Engineer: The target is an HTH domain-containing protein from Fulvitalea axinellae: MNIVKYIERLEYMDSLIRRAATGTPESFAQKVGLSRSALMEYLKALKALGAPIEYDNYIKTYRYVKAGKMKLEFEFSEKDATVNEKKINEKMAVQ

The starting design is an 84-residue minibinder: SREEAIEEALEEARELARELLSGSLREFVLSRLDTGEPVSTEEAARRVREAWAEENGGKPVPKKVLIVALGLAETLREYAEARQ

Predicted structure:
Amino acid sequence: MNIVKYIERLEYMDSLIRRAATGTPESFAQKVGLSRSALMEYLKALKALGAPIEYDNYIKTYRYVKAGKMKLEFEFSEKDATVNEKKINEKMAVQ
Amino acid sequence: SREEAIEEALEEARELARELLSGSLREFVLSRLDTGEPVSTEEAARRVREAWAEENGGKPVPKKVLIVALGLAETLREYAEARQ
Repeated sequence: MNIVKYIERLEYMDSLIRRAATGTPESFAQKVGLSRSALMEYLKALKALGAPIEYDNYIKTYRYVKAGKMKLEFEFSEKDATVNEKKINEKMAVQ
Repeated sequence: SREEAIEEALEEARELARELLSGSLREFVLSRLDTGEPVSTEEAARRVREAWAEENGGKPVPKKVLIVALGLAETLREYAEARQ
């Protein structure tokens, strides 16, 4: 059924964008089995749904923008990286 | 988060697509999208949002309905291309 296949492609695209693992537009199209023009229509569909997609030219990948939540998650996950940075971030968050 | 909401909407749309659209929901979507010429994704989204808001007191279209509608728009575009 074409609608089910459409949704499955969106699900696969979502998973790749979440992991910043799409590659260039050409590589992304290859991975999902679409022409480049069809890929752009699928990206428009995700954007119409509210997906905050950007293309990062430095690392050559699509990804989701994680502004405010990324900052909070970084502060909580610094436990795995360093204890000293945790103290500094807690002081700055109080300000 | 926004990403979690998108993933949830995709799962719900898959369930809806498997059951096929109900008679009234199917007619709602097809009357806006199957009008003689296939439409782009952006135009399909605009039509569905406007029609839903008009019929539902200004409420936004549920994402699962929008996903299924955009899938129908893509299917109609593919059929039109195959017949040319």

How does it sit?

Analyst: Binder helix 4 lays L66, I67 and L70 across a hydrophobic patch formed by the target's Y6, I7, A45 and L49. From helix 3, T41 hydrogen-bonds to target E41, and R49 to the backbone of target A48. Helix 1 adds salt bridges, from E7 to target R18 and from R14 to target E11. All structures and binding changes here are computed, not measured.

Engineer: The first round is E11M, in helix 1, where the glutamate only grazes the target's own E11. I claim the variant and the starting design are predicted to bind about equally. True or false?

Analyst: True, about equally. The pose shifts, but methionine also just grazes target E11, so its extra hydrophobic surface probably goes unused. The start remains the running best.

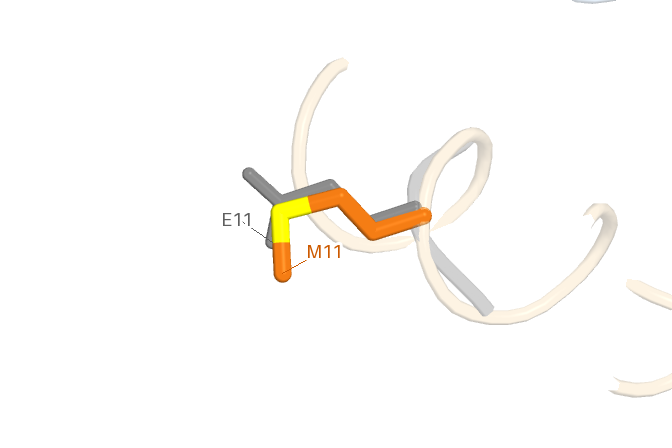
E11M, with the old side chain gray and the new one orange; target residues, blue in close-ups, are too distant to appear here. Throughout, dashed lines are the polar contacts of just the one model drawn; the text follows the consensus of the predictions, so the two can differ.

Engineer: Binder E74, in helix 4, rests against target Y6 and Y42. After E74I, is the binder predicted to bind more or less avidly?

Analyst: Less avidly, it seems. The binder adopts a different pose, with isoleucine touching target M1 and Y42 but not Y6. A side chain branched near the backbone may be unable to lie along both tyrosines as glutamate does.

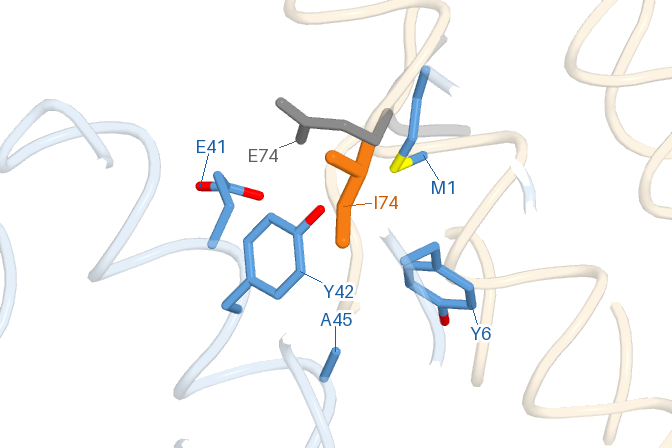
E74I with target M1, Y6, E41, Y42 and A45.

Engineer: Binder L10, in helix 1, contacts the target's L10 and E11. Tell me if L10K compromises predicted binding.

Analyst: Yes, it is compromised. The pose shifts and lysine meets target E8 instead. Binder I67 gains target F76 and binder L70 gains target L49, but these apparently don't make up for losing the leucine-to-leucine contact.

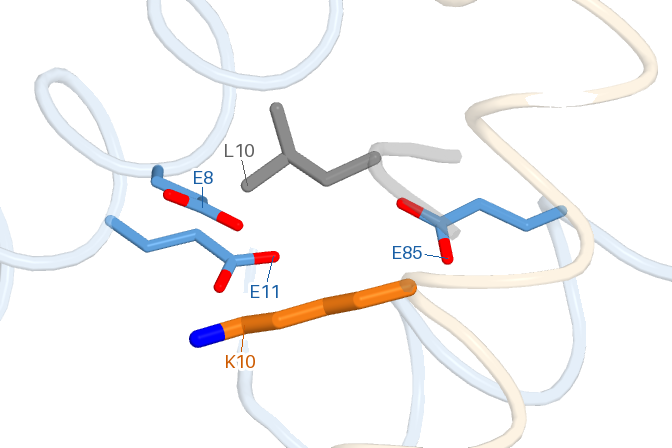
L10K with target E8, E11 and E85.

Engineer: Binder L70, in helix 4, sits against target Y6 and A45. Tag the prediction for L70Q: better, worse or tie.

Analyst: Worse, by a wide margin, and no reliable pose emerges. Glutamine would bring a polar amide into a hydrophobic patch, probably without partners to replace the water it sheds.

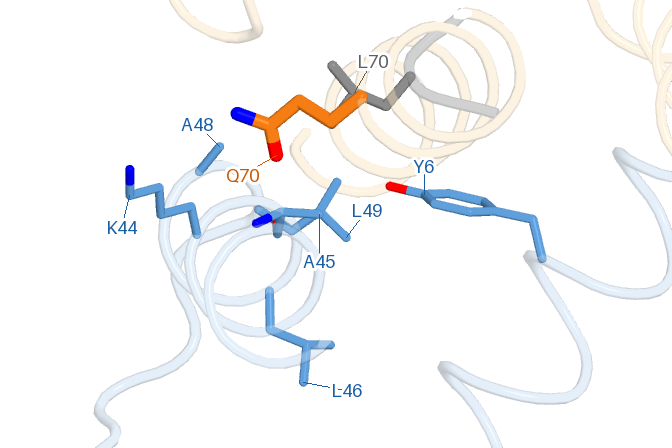
L70Q laid onto the earlier pose, with target Y6, A45, A48 and L49.

Engineer: Take the same leucine, against target Y6 and A45. Would swapping the running best for L70I improve our predicted hit?

Analyst: No, it's a large setback, and the binder can't be placed with confidence. Isoleucine matches leucine in size and hydrophobicity but branches earlier, which suggests that shape matters here too.

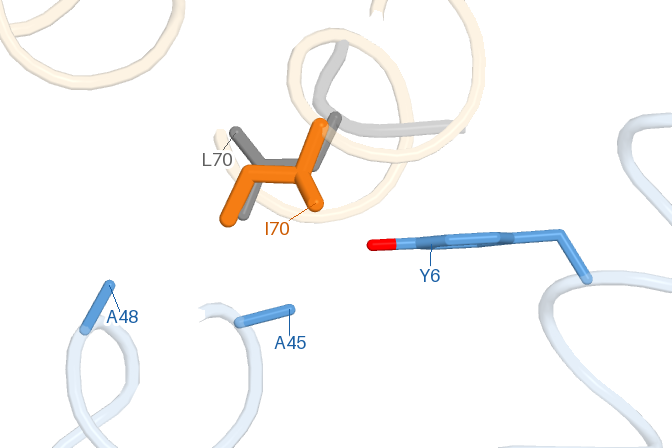
L70I laid onto the earlier pose, with target Y6, A45 and A48.

Engineer: Binder E42, in helix 3, lies against target K44. My claim is that E42W and the running best bind about equally in the model. True or false?

Analyst: False; the variant is predicted to bind far worse, with no trustworthy pose. Tryptophan removes a negative charge beside the lysine and adds considerable bulk, and either could be responsible.

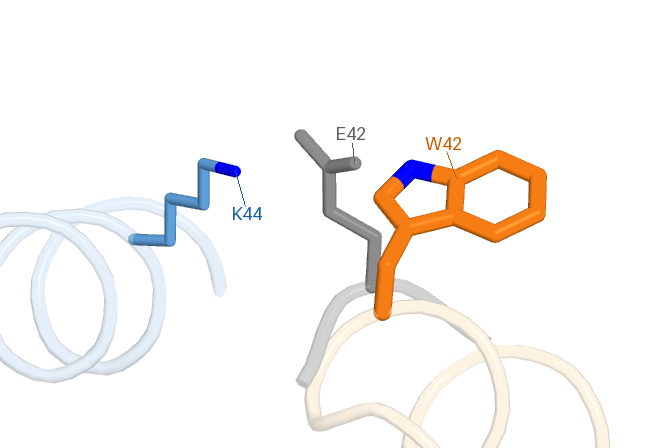
E42W laid onto the earlier pose, beside target K44.

Engineer: Binder T75, in helix 4, touches target N2. Is binding expected to be more or less avid after T75H?

Analyst: Much less avid, it seems. The placement becomes uncertain, so I can only suggest that a rigid, polar ring fits poorly against the target's N-terminus.

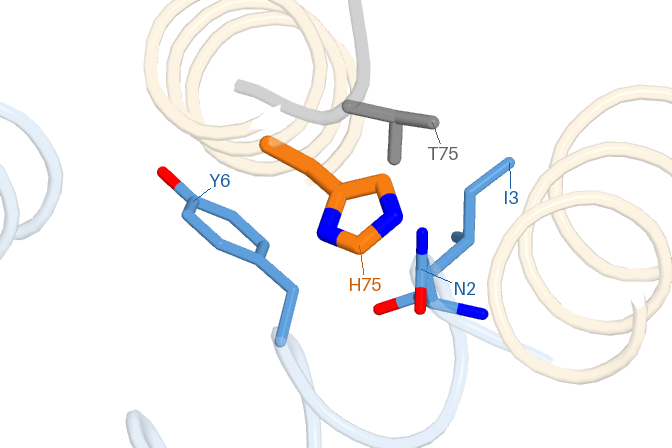
T75H laid onto the earlier pose, with target N2, I3 and Y6.

Engineer: Binder L20, in helix 1, has no consistent contact with the target. Does L20E compromise binding in the model?

Analyst: It doesn't; it strengthens predicted binding, and L20E joins the running best. The pose shifts, yet glutamate makes no consistent contact either, so the contacts don't explain the gain.

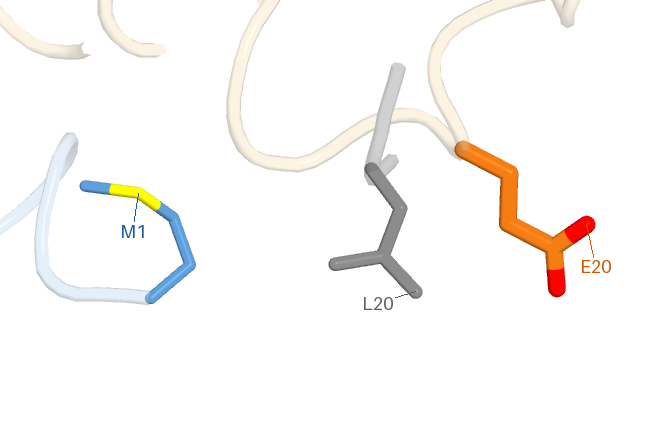
L20E with target M1.

Engineer: Binder L66, in helix 4, leans on target L49. Is L66V predicted to be better, worse or a tie?

Analyst: Far worse. Valine still reaches target L49, while the pose shifts and binder R14 settles against target E11. The shorter side chain probably covers the target's leucine less fully.

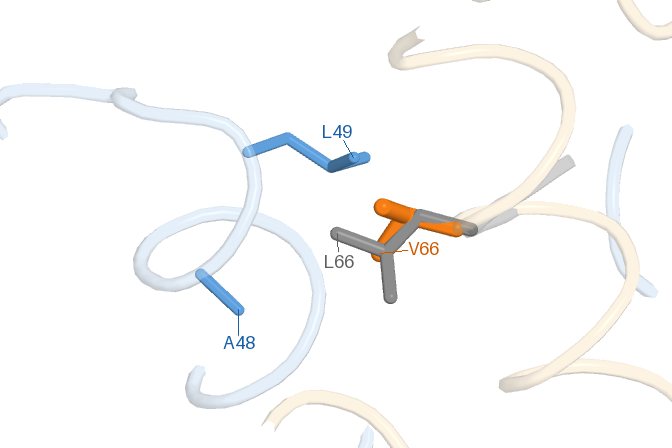
L66V with target A48 and L49.

Engineer: Binder V48, in helix 3, makes no lasting target contact. Would moving to V48A improve our computed hit?

Analyst: Yes, an improvement, so the running best becomes L20E/V48A. Alanine makes no lasting contact either, but the pose shifts. Binder L70 gains target L49, and binder T75 and E78 hydrogen-bond to the backbone of target M1. Binder L10 and R14 lose their contact and salt bridge with target E11, and binder K63 loses its hydrogen bond to the backbone of target L49. The smaller residue may act indirectly, letting helix 4 seat more favorably.

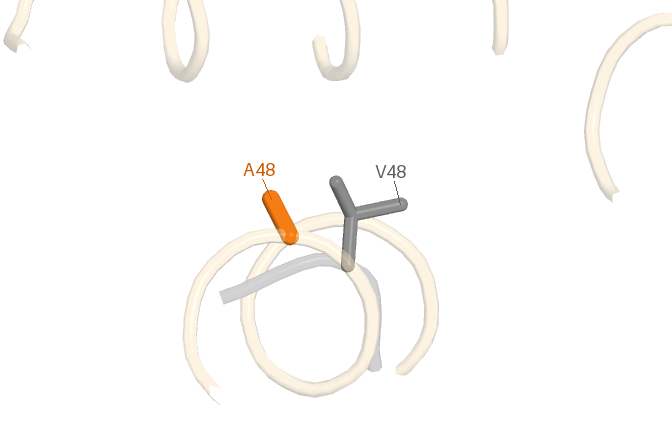
V48A, with no target residue near enough to draw.

Engineer: Binder L70 now touches target Y6, A45 and L49. I claim that L70I, on this background, ties with the running best in predicted binding. True or false?

Analyst: False; it is predicted to bind far worse, again without a dependable pose. The same result on two backgrounds supports a preference for leucine's shape.

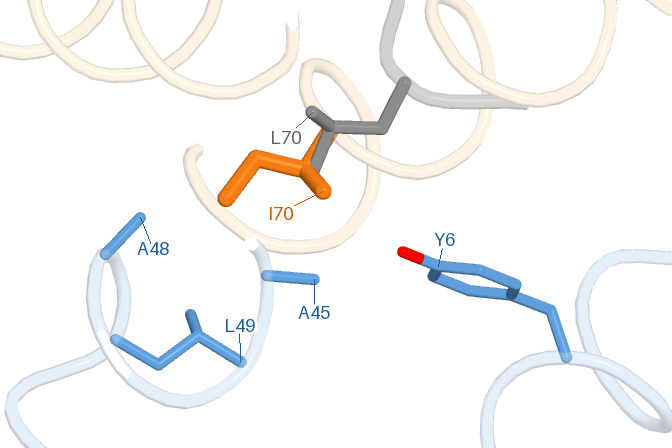
L70I with target Y6, A45, A48 and L49.

Engineer: Binder K63, in helix 4, now only brushes target L49. Does K63Y make modelled binding more or less avid?

Analyst: Far less avid, it seems, and no convincing pose is found. So faint a contact doesn't explain so large a loss, though lysine's charge or flexibility may matter.

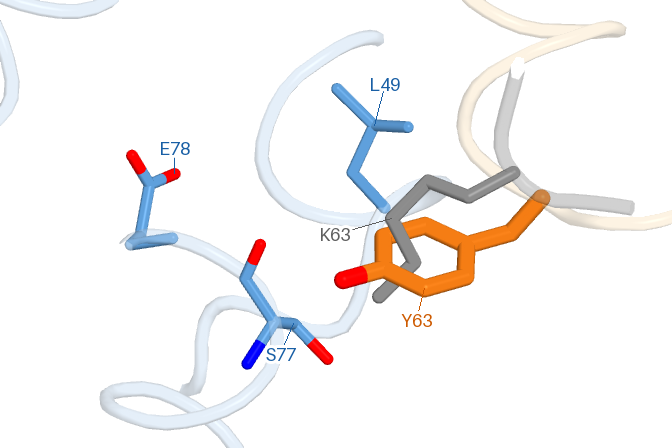
K63Y laid onto the earlier pose, with target L49, S77 and E78.

Engineer: Binder T75 now hydrogen-bonds to the backbone of target M1. Tell me if T75M compromises predicted binding.

Analyst: It doesn't; it strengthens it, making L20E/V48A/T75M the running best. Methionine nestles against target M1, N2 and I3, although both threonine's hydrogen bond and binder E78's to target M1 disappear. A flexible, nonpolar chain can probably mold itself to this terminus in a way histidine's ring could not on the starting design.

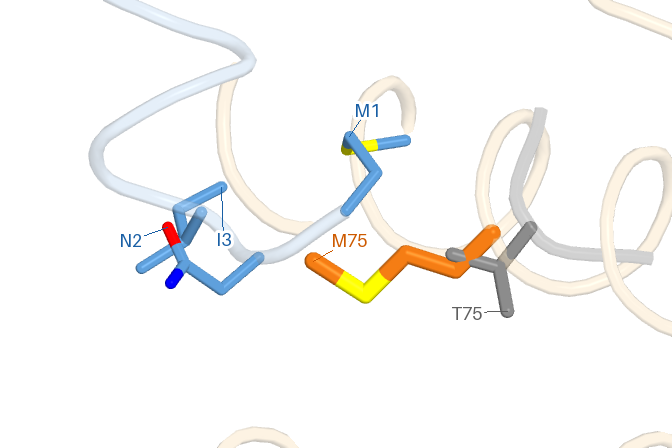
T75M with target M1, N2 and I3.

Engineer: Back to binder L70, against target Y6, A45 and L49. Tag the computed result for L70Y: better, worse or tie.

Analyst: Much worse. Tyrosine keeps those neighbors and adds target A48, but binder E42 loses target K44. The larger ring may wedge the surfaces apart, so touching more residues need not mean a better fit.

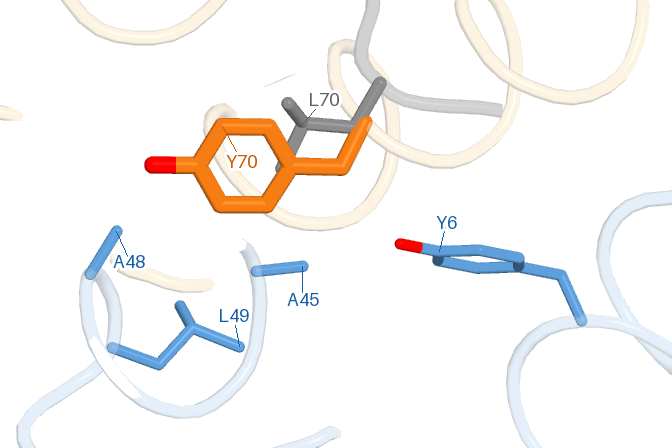
L70Y with target Y6, A45, A48 and L49.

Engineer: Binder K63 still just skims target L49. Would adopting K63D improve our predicted hit?

Analyst: No, it's a severe setback, and the pose is unresolved. Aspartate and tyrosine both remove a long, positively charged side chain, which may be the shared cause, but the contacts don't establish that.

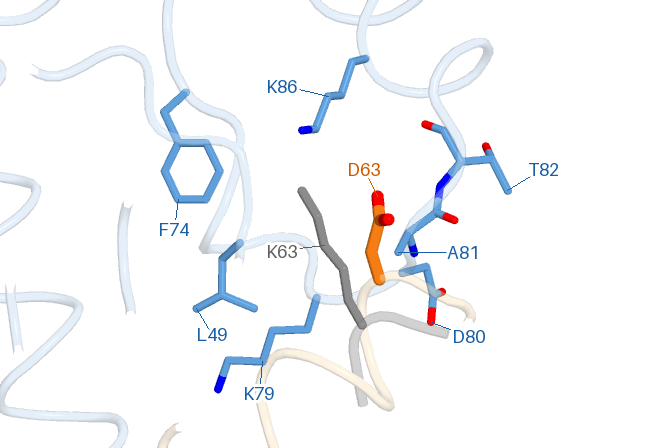
K63D laid onto the earlier pose, with target L49, F74, K79 and D80.

Engineer: Binder E74 now lies against target M1, Y6 and Y42. I claim E74V and the running best are expected to bind about equally. True or false?

Analyst: False; the variant is expected to bind far worse, and has no credible pose. Like isoleucine, valine is uncharged and branches near the backbone, so glutamate's reach, its charge or both may be needed.

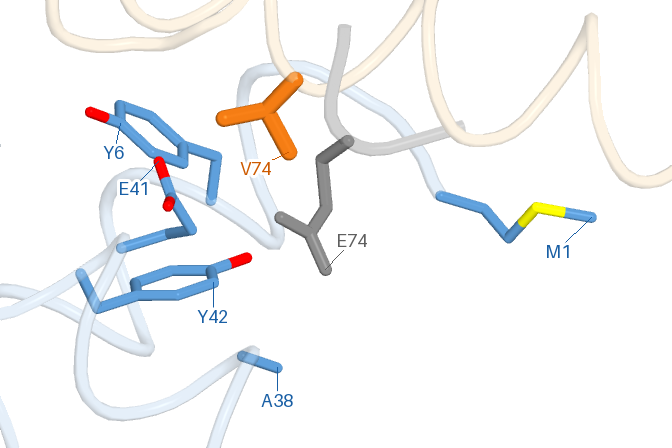
E74V with target M1, Y6, E41 and Y42.

Engineer: Binder G71, in helix 4, makes only glancing contact with target M1, I3 and Y6. After G71F, is predicted binding more or less avid?

Analyst: Apparently neither; it looks unchanged. The pose shifts and phenylalanine presses against target M1, N2, I3 and Y6, while binder M75 loses M1, N2 and I3. The two side chains seem to compete for one surface, and glycine stays.

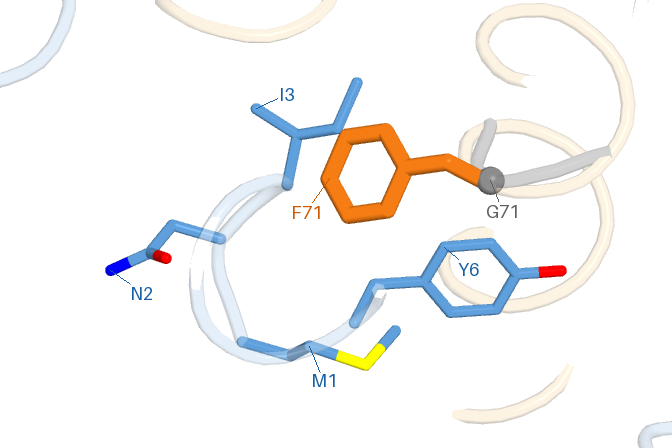
G71F with target M1, N2, I3 and Y6.

Engineer: Binder L66 still rests on target L49. Does L66A compromise computed binding?

Analyst: Yes, badly. Alanine hardly reaches target L49. In the shifted pose, binder L16 gains target I7 and binder A45 gains target A45 and L49, but binder T41 loses its hydrogen bond to target E41 and its contacts with target K44 and A45. As with valine, shortening this side chain seems to unseat the binder.

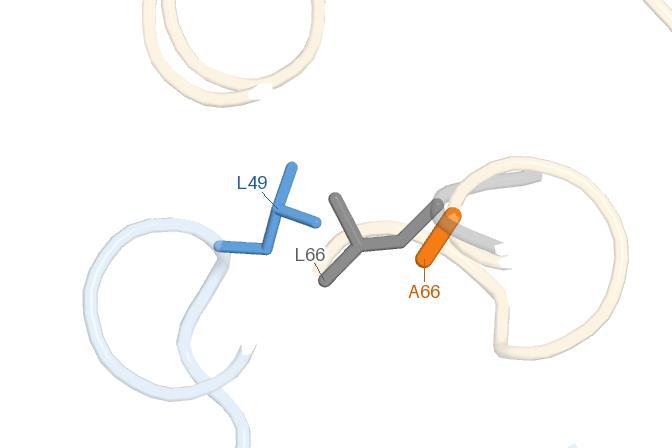
L66A with target L49.

Engineer: Which design comes out best overall?

Analyst: L20E/V48A/T75M, which has a confidently modelled interface and is predicted to bind far better than the start: SREEAIEEALEEARELAREELSGSLREFVLSRLDTGEPVSTEEAARRAREAWAEENGGKPVPKKVLIVALGLAEMLREYAEARQ

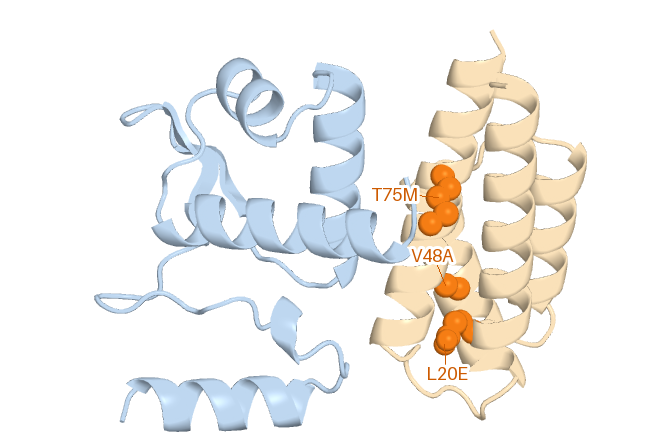
The final complex, with the target pale blue, the binder pale orange and the side chains that differ from the start as orange spheres.

Engineer: What does this target want from a binder?

Analyst: The predictions favor hydrophobic packing from helix 4. Leucine at binder position 70 fits against target Y6, A45 and L49, while L66 covers target L49 and I67, never replaced, touches target I7 and L49. Flexible methionine at 75 suits the target's first three residues, and glutamate at 74 suits its Y6 and Y42.

Polar contacts surround that patch. Binder E42 forms a salt bridge with target K44, and binder R77 with target E41. Binder T41 hydrogen-bonds to target E41, and binder R49 to the backbone of target A48. Of these four, only E42 is tested by a replacement. The predictions also favor lysine at 63, glutamate at 20 and alanine at 48, although none makes a substantial direct contact.

They disfavor shortening L66, putting glutamine, isoleucine or tyrosine at 70, and using valine or isoleucine at 74. Tryptophan at 42 and tyrosine or aspartate at 63 also fare poorly, as do histidine at 75 and lysine at 10 on the starting design. Extra bulk at 71 brings no predicted gain when methionine already covers the target's N-terminus.